# Reshaping a nanobody against a cupredoxin-like domain

The surface this nanobody covers is made of loops rich in aromatic side chains, bordered by short stretches of strand. It belongs to an EfeO-type cupredoxin-like domain-containing protein from Candidatus Collierbacteria. All structures and binding effects described here are computed, not observed.

Target: MIKRIILTSIVSLILAGCTPQAPSIATPGLPETGAVAGQPTQSQFSIKMAGYAYFPDSLTVSPSTTISITNDDFVFHTITSDDGEFDSGKVQPGIPGSVTAPNRSGRFPYHCISHQDMKGVIIVE

Starting nanobody: QVQLQQSGGGLVQAGGSLRLSCAASGRFSGLRAFGWFRQAPGKEREFVGGIDRIYDDTTYADSVRGRFTISRDDAKATVYLQMNSLKPEDTAVYYCATKPGRRGGQVRRPATIWGQGTQVTVSS

Here is the predicted structure of the unmutated complex.
């Protein structure tokens, strides 16, 4: 009776794939020393909007941190704080946006202005 | 599983009009939002416009605003892209796309479902 032991042949192909397609941007210890621009990388603090939700939907940052925003949906979304502390404006599909976290510690819930059941929180510490 | 079948492309002279169709099979009622994208030769795919059936919300790229209109017909399970005042720079393969509806934290799992693409060629 043949088992699923045939997996051994696939292991050899993995060894040949040392190419830098490895996690791309999520390289461990994201090389700040190797970052040519010397800026915080766009991926360091980011929120993705997809499926009418935020990913992550809870993000902790330092005061005044700039957070990048991407929109993987087919309509605009916003990151609009519930109490008026920040507002990304309309973030269209394929055009990155941003918000700046408040300059004080606290918990700052937000939503999409067009989609009130899209909710998240920025925590400043 | 939903499949998207596109039709309605072709060759048209500048200033002309075309209507693209994107017919969904399967569970159309579970599909919340539809998008149109295009890819010109040698260029990256770009967003053209999108529609959200729940909020009746429509978004257009600046390059097509005022010339293109997205509509849907739920009875026919079809989304349309009406393209007016076409320009040679609108020449591209046009794709429709959709995602399954939201289900809390699971919504991030569904992959985008793409149509097969429709060539639009605008001659000067």
């Amino acid at each position: 009776m043949i088992k699923r032991i045939i997996l051994t042949s696939i292991v050899s192909l993995i060894l040949a794939g040392c190419t830098p397609q490895a996690p791309s941007i999520a390289t461990p210890g994201l090389p700040e020393t190797g970052a040519v621009a010397g800026q915080p990388t766009q991926s360091q603090f980011s929120i993705k909007m997809a499926g009418y939700a935020y990913f992550p939907d809870s993000l902790t940052v330092s005061p005044s941190t700039t957070i990048s925003i991407t929109n993987d949906d087919f309509v605009f979304h916003t990151i609009t704080s519930d109490d008026g502390e920040f507002d990304s404006g309309k973030v269209q599909p394929g055009i990155p946006g941003s918000v700046t976290a408040p300059n004080r510690s606290g918990r700052f819930p937000y939503h999409c202005i067009s989609h009130q059941d899209m909710k998240g929180v920025i925590i400043v510490e | 599983q939903v499949q998207l079948q596109q039709s309605g492309g072709g060759l048209v002279q500048a200033g002309g009009s075309l209507r693209l169709s994107c017919a969904a099979s399967g569970r159309f009622s579970g599909l919340r939002a539809f998008g149109w994208f295009r890819q010109a030769p040698g260029k990256e795919r770009e967003f053209v416009g999108g529609i959200d059936r729940i909020y009746d919300d429509t978004t257009y790229a600046d390059s097509v605003r005022g010339r293109f209109t997205i509509s849907r017909d739920d009875a026919k399970a079809t989304v349309y892209l009406q393209m007016n005042s076409l320009k040679p720079e609108d020449t591209a393969v046009y794709y429709c796309a959709t995602k399954p509806g939201r289900r809390g934290g699971q919504v991030r799992r569904p992959a985008t479902i793409w149509g097969q693409g429709t060539q639009v060629t605008v001659s000067s």

Numbering is sequential along each chain. At the start, the binder's Ala33, Phe37, Phe47, Ala97 and Lys99 surround the target's Phe74. Each mutant is made from the running best, initially this design, and compared with it.

## Glutamate in place of Gly50, histidine in place of Lys99

The binder's Gly50 grazes the target's Phe74 and Val75, while Lys99 lies against Phe74 and hydrogen-bonds to the target's Asp72 backbone. What happens when both change?

Predicted binding is much weaker, with no reliable pose. Glutamate may bury a charge, and histidine may fall short of Asp72.

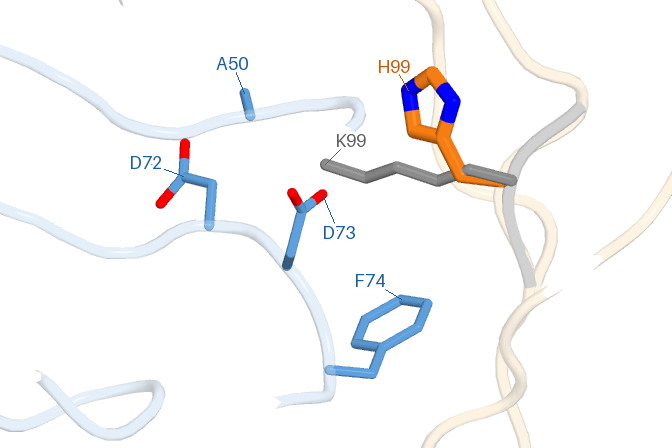
Histidine in place of Lys99 on the earlier pose near target Asp72 and Phe74, with the old side chain gray, the new orange and the target blue. Here and below, any dashes link polar atoms that lie close in one sampled model; some don't hold up in repeat predictions, and the text doesn't count them.

## Valine in place of Phe34, leucine in place of Gly50

Like Gly50, the binder's Phe34 only brushes the target's Phe74. Do hydrophobic replacements suit them?

The pair is predicted to be strongly deleterious, and no dependable complex emerges. Leucine may crowd the site, or valine may underfill the nanobody's core.

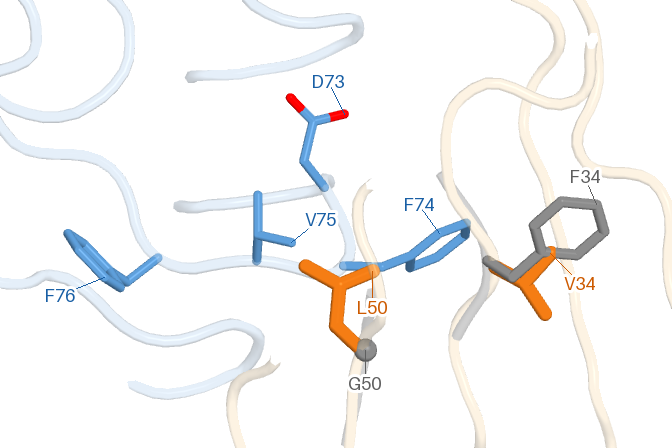
Valine and leucine in place of Phe34 and Gly50, overlaid near target Phe74 and Val75.

## Serine in place of Gly35, proline in place of Asp57

The binder's Gly35 skims the target's Phe74, and its Asp57 skims the target's Val75, Ser114 and His115. How much do such light contacts matter?

Predicted affinity is far lower, and the pose is uncertain. Serine may lack room, or proline may distort CDR2.

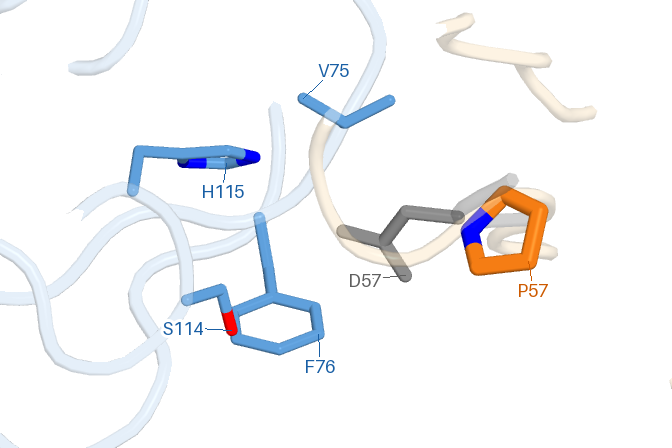
Proline in place of Asp57, overlaid near target Val75 and His115.

## Leucine in place of Tyr55, glutamate in place of Ala97

The binder's Tyr55 rests on the target's His115 and hydrogen-bonds to its Asp117, while Ala97 meets Phe74. How does this mutant fare?

It scores below the running best and has no convincing pose. Leucine cannot make the hydrogen bond, and glutamate probably puts charge against a nonpolar ring.

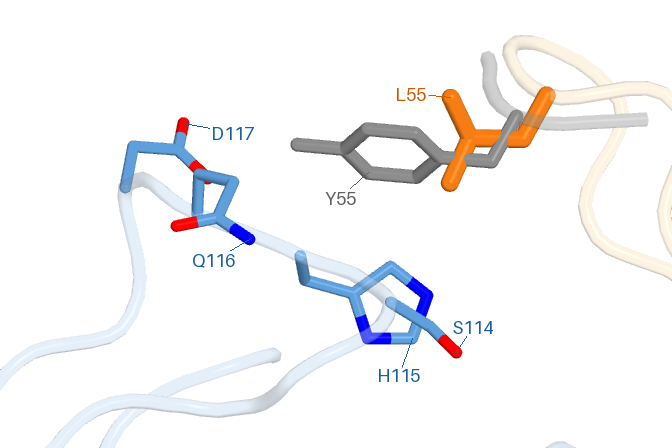
Leucine in place of Tyr55, overlaid near target His115 and Asp117.

## Lysine in place of Ala33, leucine in place of Asp57

The binder's Ala33 touches the target's Tyr52 and Phe74, and its Asp57 lightly meets the Val75 region. Are longer side chains welcome?

The substitutions are expected to reduce affinity sharply, leaving the binder without a clear placement. Lysine may fit poorly between two rings, though it is not tested alone.

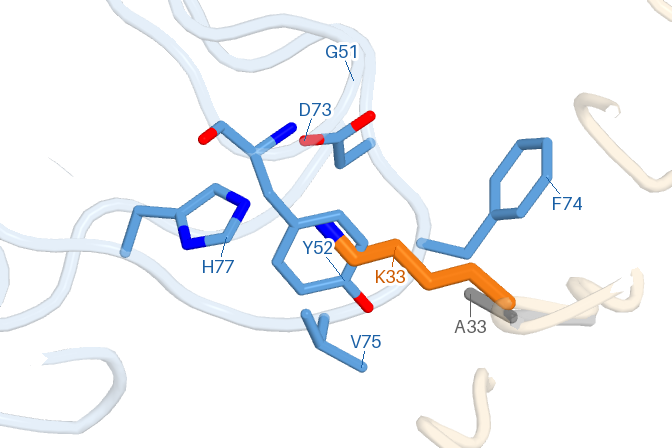
Lysine in place of Ala33, overlaid near target Tyr52 and Phe74.

## Threonine in place of Ala33, tyrosine in place of Gly101

Ala33 again lies against the target's Tyr52 and Phe74, while Gly101 in CDR3 has no lasting contact. What does added bulk do here?

Predicted binding is stronger, and this mutant becomes the running best. Thr33 rests on Phe74, and Tyr101 makes no consistent contact, so the contacts leave the gain unexplained.

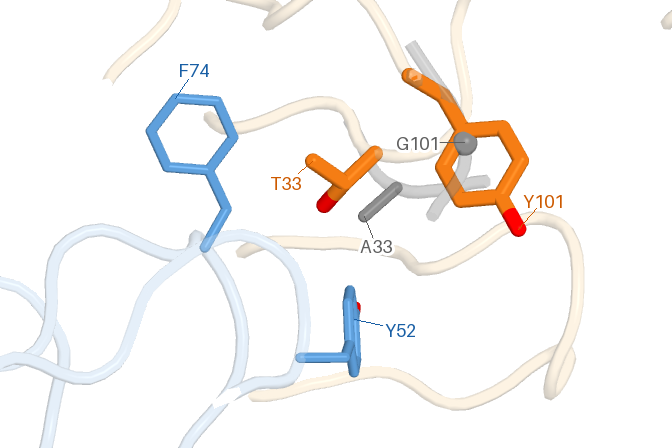
Threonine and tyrosine in place of Ala33 and Gly101, with target Tyr52 and Phe74.

## Threonine in place of Gly35, tyrosine in place of Ala97

The binder's Gly35 and Ala97 both border the target's Phe74. Would larger neighbours grip it better?

The mutant scores far below the running best, with no trustworthy pose. The larger side chains probably take space the target's ring needs.

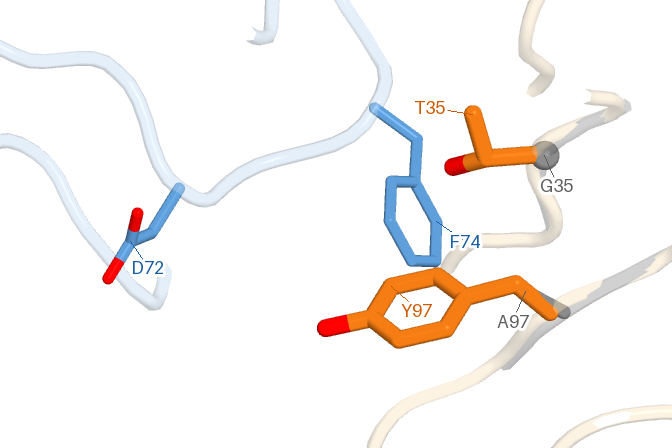
Threonine and tyrosine in place of Gly35 and Ala97, overlaid near target Phe74.

## Threonine in place of Gln106, proline in place of Val107

In CDR3, Gln106 has no stable contact, and Val107 leans on the target's Phe55. Does reshaping this stretch matter?

The change is predicted to be neutral and is not kept. Pro107 still meets Phe55 and Thr106 stays unengaged, which likely explains the tie.

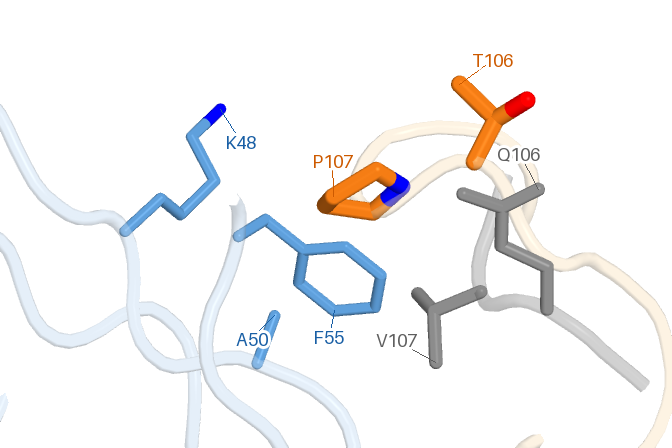
Threonine and proline in place of Gln106 and Val107, near target Phe55.

## Proline in place of Gly50, asparagine in place of Thr59

The binder's Gly50 sits beside the target's Phe74 and Val75, while Thr59 touches Val75 and Phe76 and hydrogen-bonds to the latter's backbone. How does CDR2 respond?

Predicted affinity drops steeply, and no pose is credible. Every Gly50 replacement has accompanied a large loss, suggesting a tight space, although none is isolated.

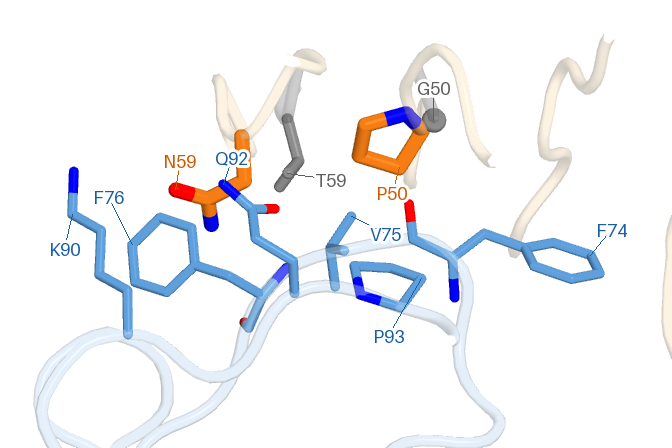
Proline and asparagine in place of Gly50 and Thr59, overlaid near target Val75 and Phe76.

## Leucine in place of Tyr55, valine in place of Thr59

The binder's Tyr55 lies on the target's His115, and Thr59 holds Val75 and Phe76. Can nonpolar side chains stand in?

Predicted binding is weaker. Leu55 only grazes the target's Ser114 and His115, and the binder's Asp57 loses a hydrogen bond to His115, although Thr33 gains contact with Tyr52. Val59 keeps Val75 but loses Phe76, probably because it lacks threonine's hydroxyl.

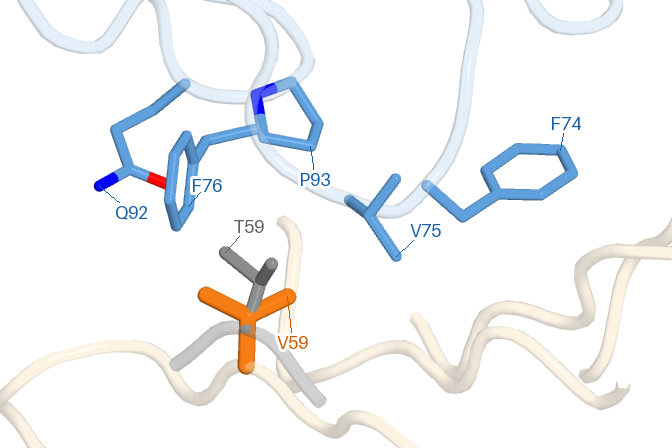
Valine in place of Thr59, with target Val75 and Phe76.

## Leucine in place of Asp52 and Thr112, asparagine in place of Ala97

The binder's Asp52 contacts and hydrogen-bonds to the target's Tyr52, while Ala97 and, faintly, Thr112 touch Phe74. What follows from changing all three?

The combination is predicted to be highly deleterious, without a settled pose. Leu52 cannot supply the hydrogen bond, and Asn97 may crowd Phe74.

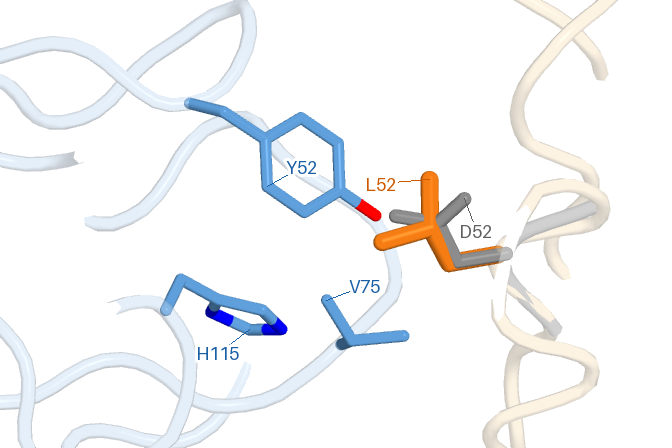
Leucine in place of Asp52, overlaid near target Tyr52 and His115.

## Arginine in place of Gln106, glutamate in place of Arg108

Neither CDR3 residue has a persistent target contact. Does rearranging charge here make a difference?

It is expected to enhance affinity greatly, giving a new running best. Arg106 forms a salt bridge with the target's Asp57 and a hydrogen bond to its Tyr54 backbone. Glu108 pairs with the target's Lys48, and both new residues lie against Phe55. Complementary charges probably secure this edge. Elsewhere, the binder's Arg32 gains a salt bridge to the target's Asp117, and its Thr33 and Asp57 settle on Tyr52 and His115, respectively.

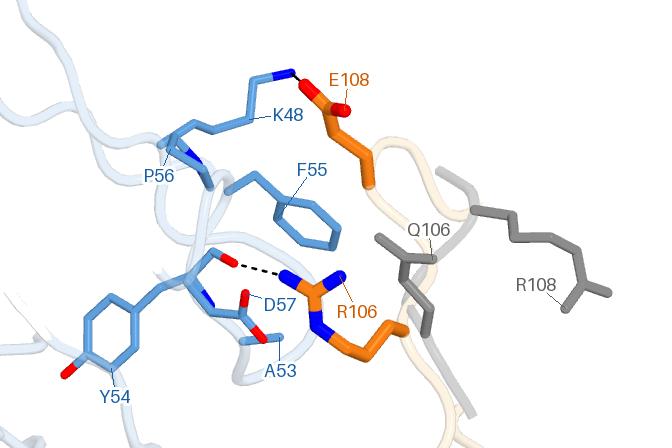
Arginine and glutamate in place of Gln106 and Arg108, with target Lys48, Phe55 and Asp57.

## Alanine in place of Arg32, tryptophan in place of Tyr101

Both binder residues now touch the target's Tyr52, and Arg32 also pairs with its Asp117. Is a shorter chain with a larger ring a good trade?

Predicted affinity is much lower. Trp101 meets the target's Gly51 and Tyr52, but Ala32 makes no steady contact, and the pose shifts, loosening CDR2's hold on His115 and Pro93. Losing the arginine's contacts plausibly contributes.

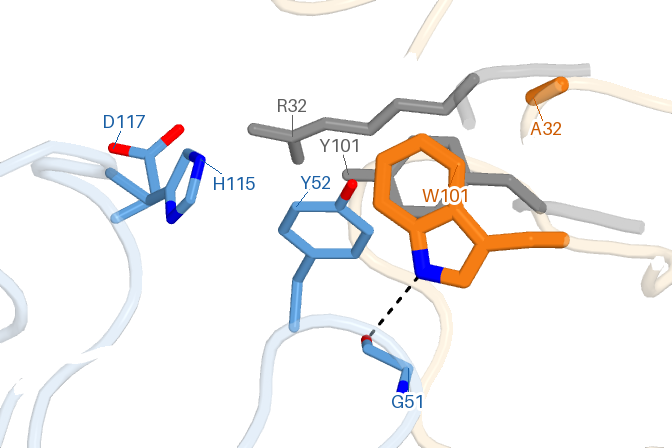
Alanine and tryptophan in place of Arg32 and Tyr101, with target Tyr52 and Asp117.

## Glutamate in place of Asp52, tryptophan in place of Glu108

The binder's Asp52 hydrogen-bonds to the target's Tyr52 and touches Val75, while Glu108 engages Lys48 and Phe55. How do bigger replacements compare?

They score far below the running best. The binder shifts, Glu52 touches Tyr52 without the hydrogen bond, and Trp108 finds no stable partner. The salt bridges to the target's Lys48 and Asp117 vanish, likely outweighing a new contact from the binder's Tyr55 to Tyr52.

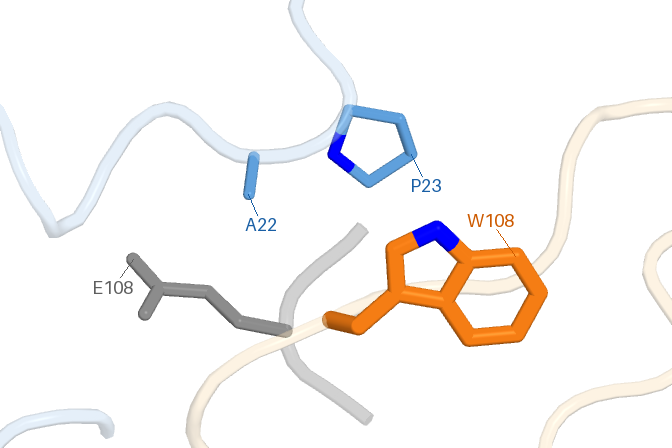
Tryptophan in place of Glu108, with target Ala22 and Pro23.

## Tyrosine in place of Thr33, valine in place of Arg106

The binder's Thr33 sits against the target's Tyr52 and Phe74, and Arg106 engages its Tyr54, Phe55 and Asp57. Can a ring and a short nonpolar chain serve?

Predicted binding is far weaker, with no reliable placement. Valine cannot form the salt bridge, and tyrosine may be too bulky.

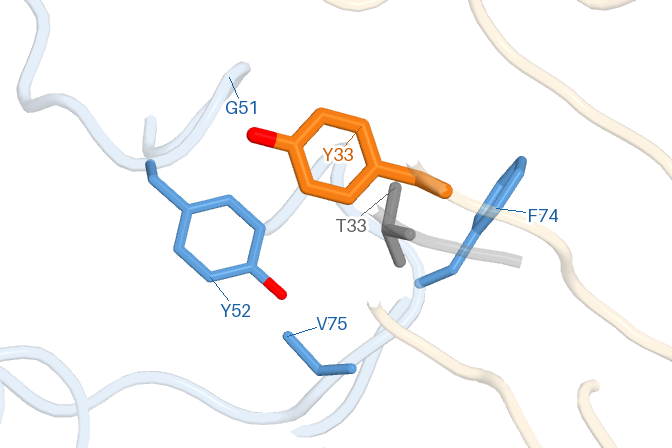
Tyrosine in place of Thr33, with target Tyr52 and Phe74.

## Threonine in place of Tyr55, leucine in place of Asp57, proline in place of Ala111

The binder's Tyr55 and Asp57 both touch the target's His115, Asp57 with a hydrogen bond, while Ala111 has no regular contact. What do these substitutions do together?

They are predicted to be beneficial and are kept. The pose shifts, Leu57 lies against the target's Val75 and Phe76, Thr55 brushes His115, and Pro111 stays unengaged. The binder's Thr33 gains a hydrogen bond to the Phe74 backbone, and Asp52 switches its bond from Tyr52 to His115. Arg32 loses its salt bridge, and Lys99 its bond to Asp72. Leucine plausibly suits this nonpolar patch, which would implicate Lys33 in the earlier Leu57 mutant's loss, but no substitution is isolated.

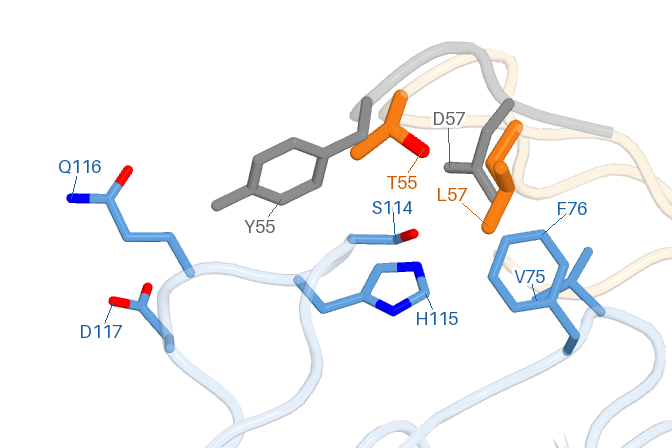
Threonine and leucine in place of Tyr55 and Asp57, with target Val75, Phe76 and His115.

## What this target wants

That last mutant is the overall best, with a confidently modelled interface and predicted affinity far above the start. It carries Thr33, Thr55, Leu57, Tyr101, Arg106, Glu108 and Pro111.

Final nanobody: QVQLQQSGGGLVQAGGSLRLSCAASGRFSGLRTFGWFRQAPGKEREFVGGIDRITDLTTYADSVRGRFTISRDDAKATVYLQMNSLKPEDTAVYYCATKPYRRGGRVERPPTIWGQGTQVTVSS

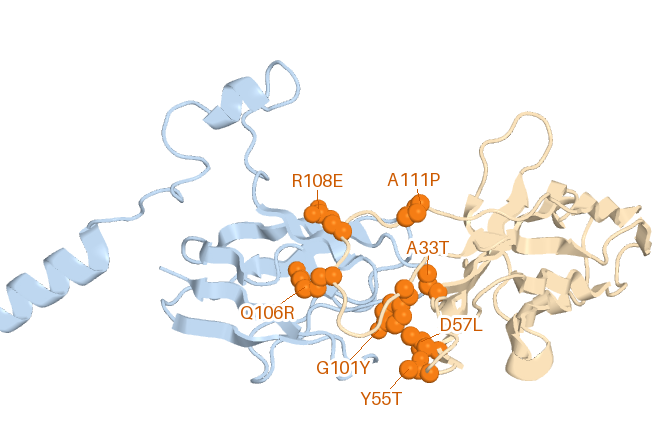
The final complex, with the target pale blue, the binder pale orange and substituted side chains as orange spheres.

The predictions favor a snug pocket for the target's Phe74, lined by the binder's Phe37, Phe47 and Lys99, with small residues at 33, 35, 50 and 97. They favor Arg32 and Tyr101 against the target's Tyr52, and a short acid at binder position 52 for hydrogen bonding. The target's Val75 and Phe76 appear to suit nonpolar Leu57 alongside Thr59, whose hydroxyl can bond to the backbone.

Around the target's Phe55, the favored pairing is a positive side chain at 106 facing the target's Asp57 and a negative one at 108 near Lys48, although the final model keeps only the first salt bridge and leaves the binder's Arg109 near the like-charged Lys48. Because substitutions always come in groups, the cautions are inferences: avoid bulk or added charge around Phe74, and avoid stripping the polar groups from binder positions 52, 59, 106 and 108.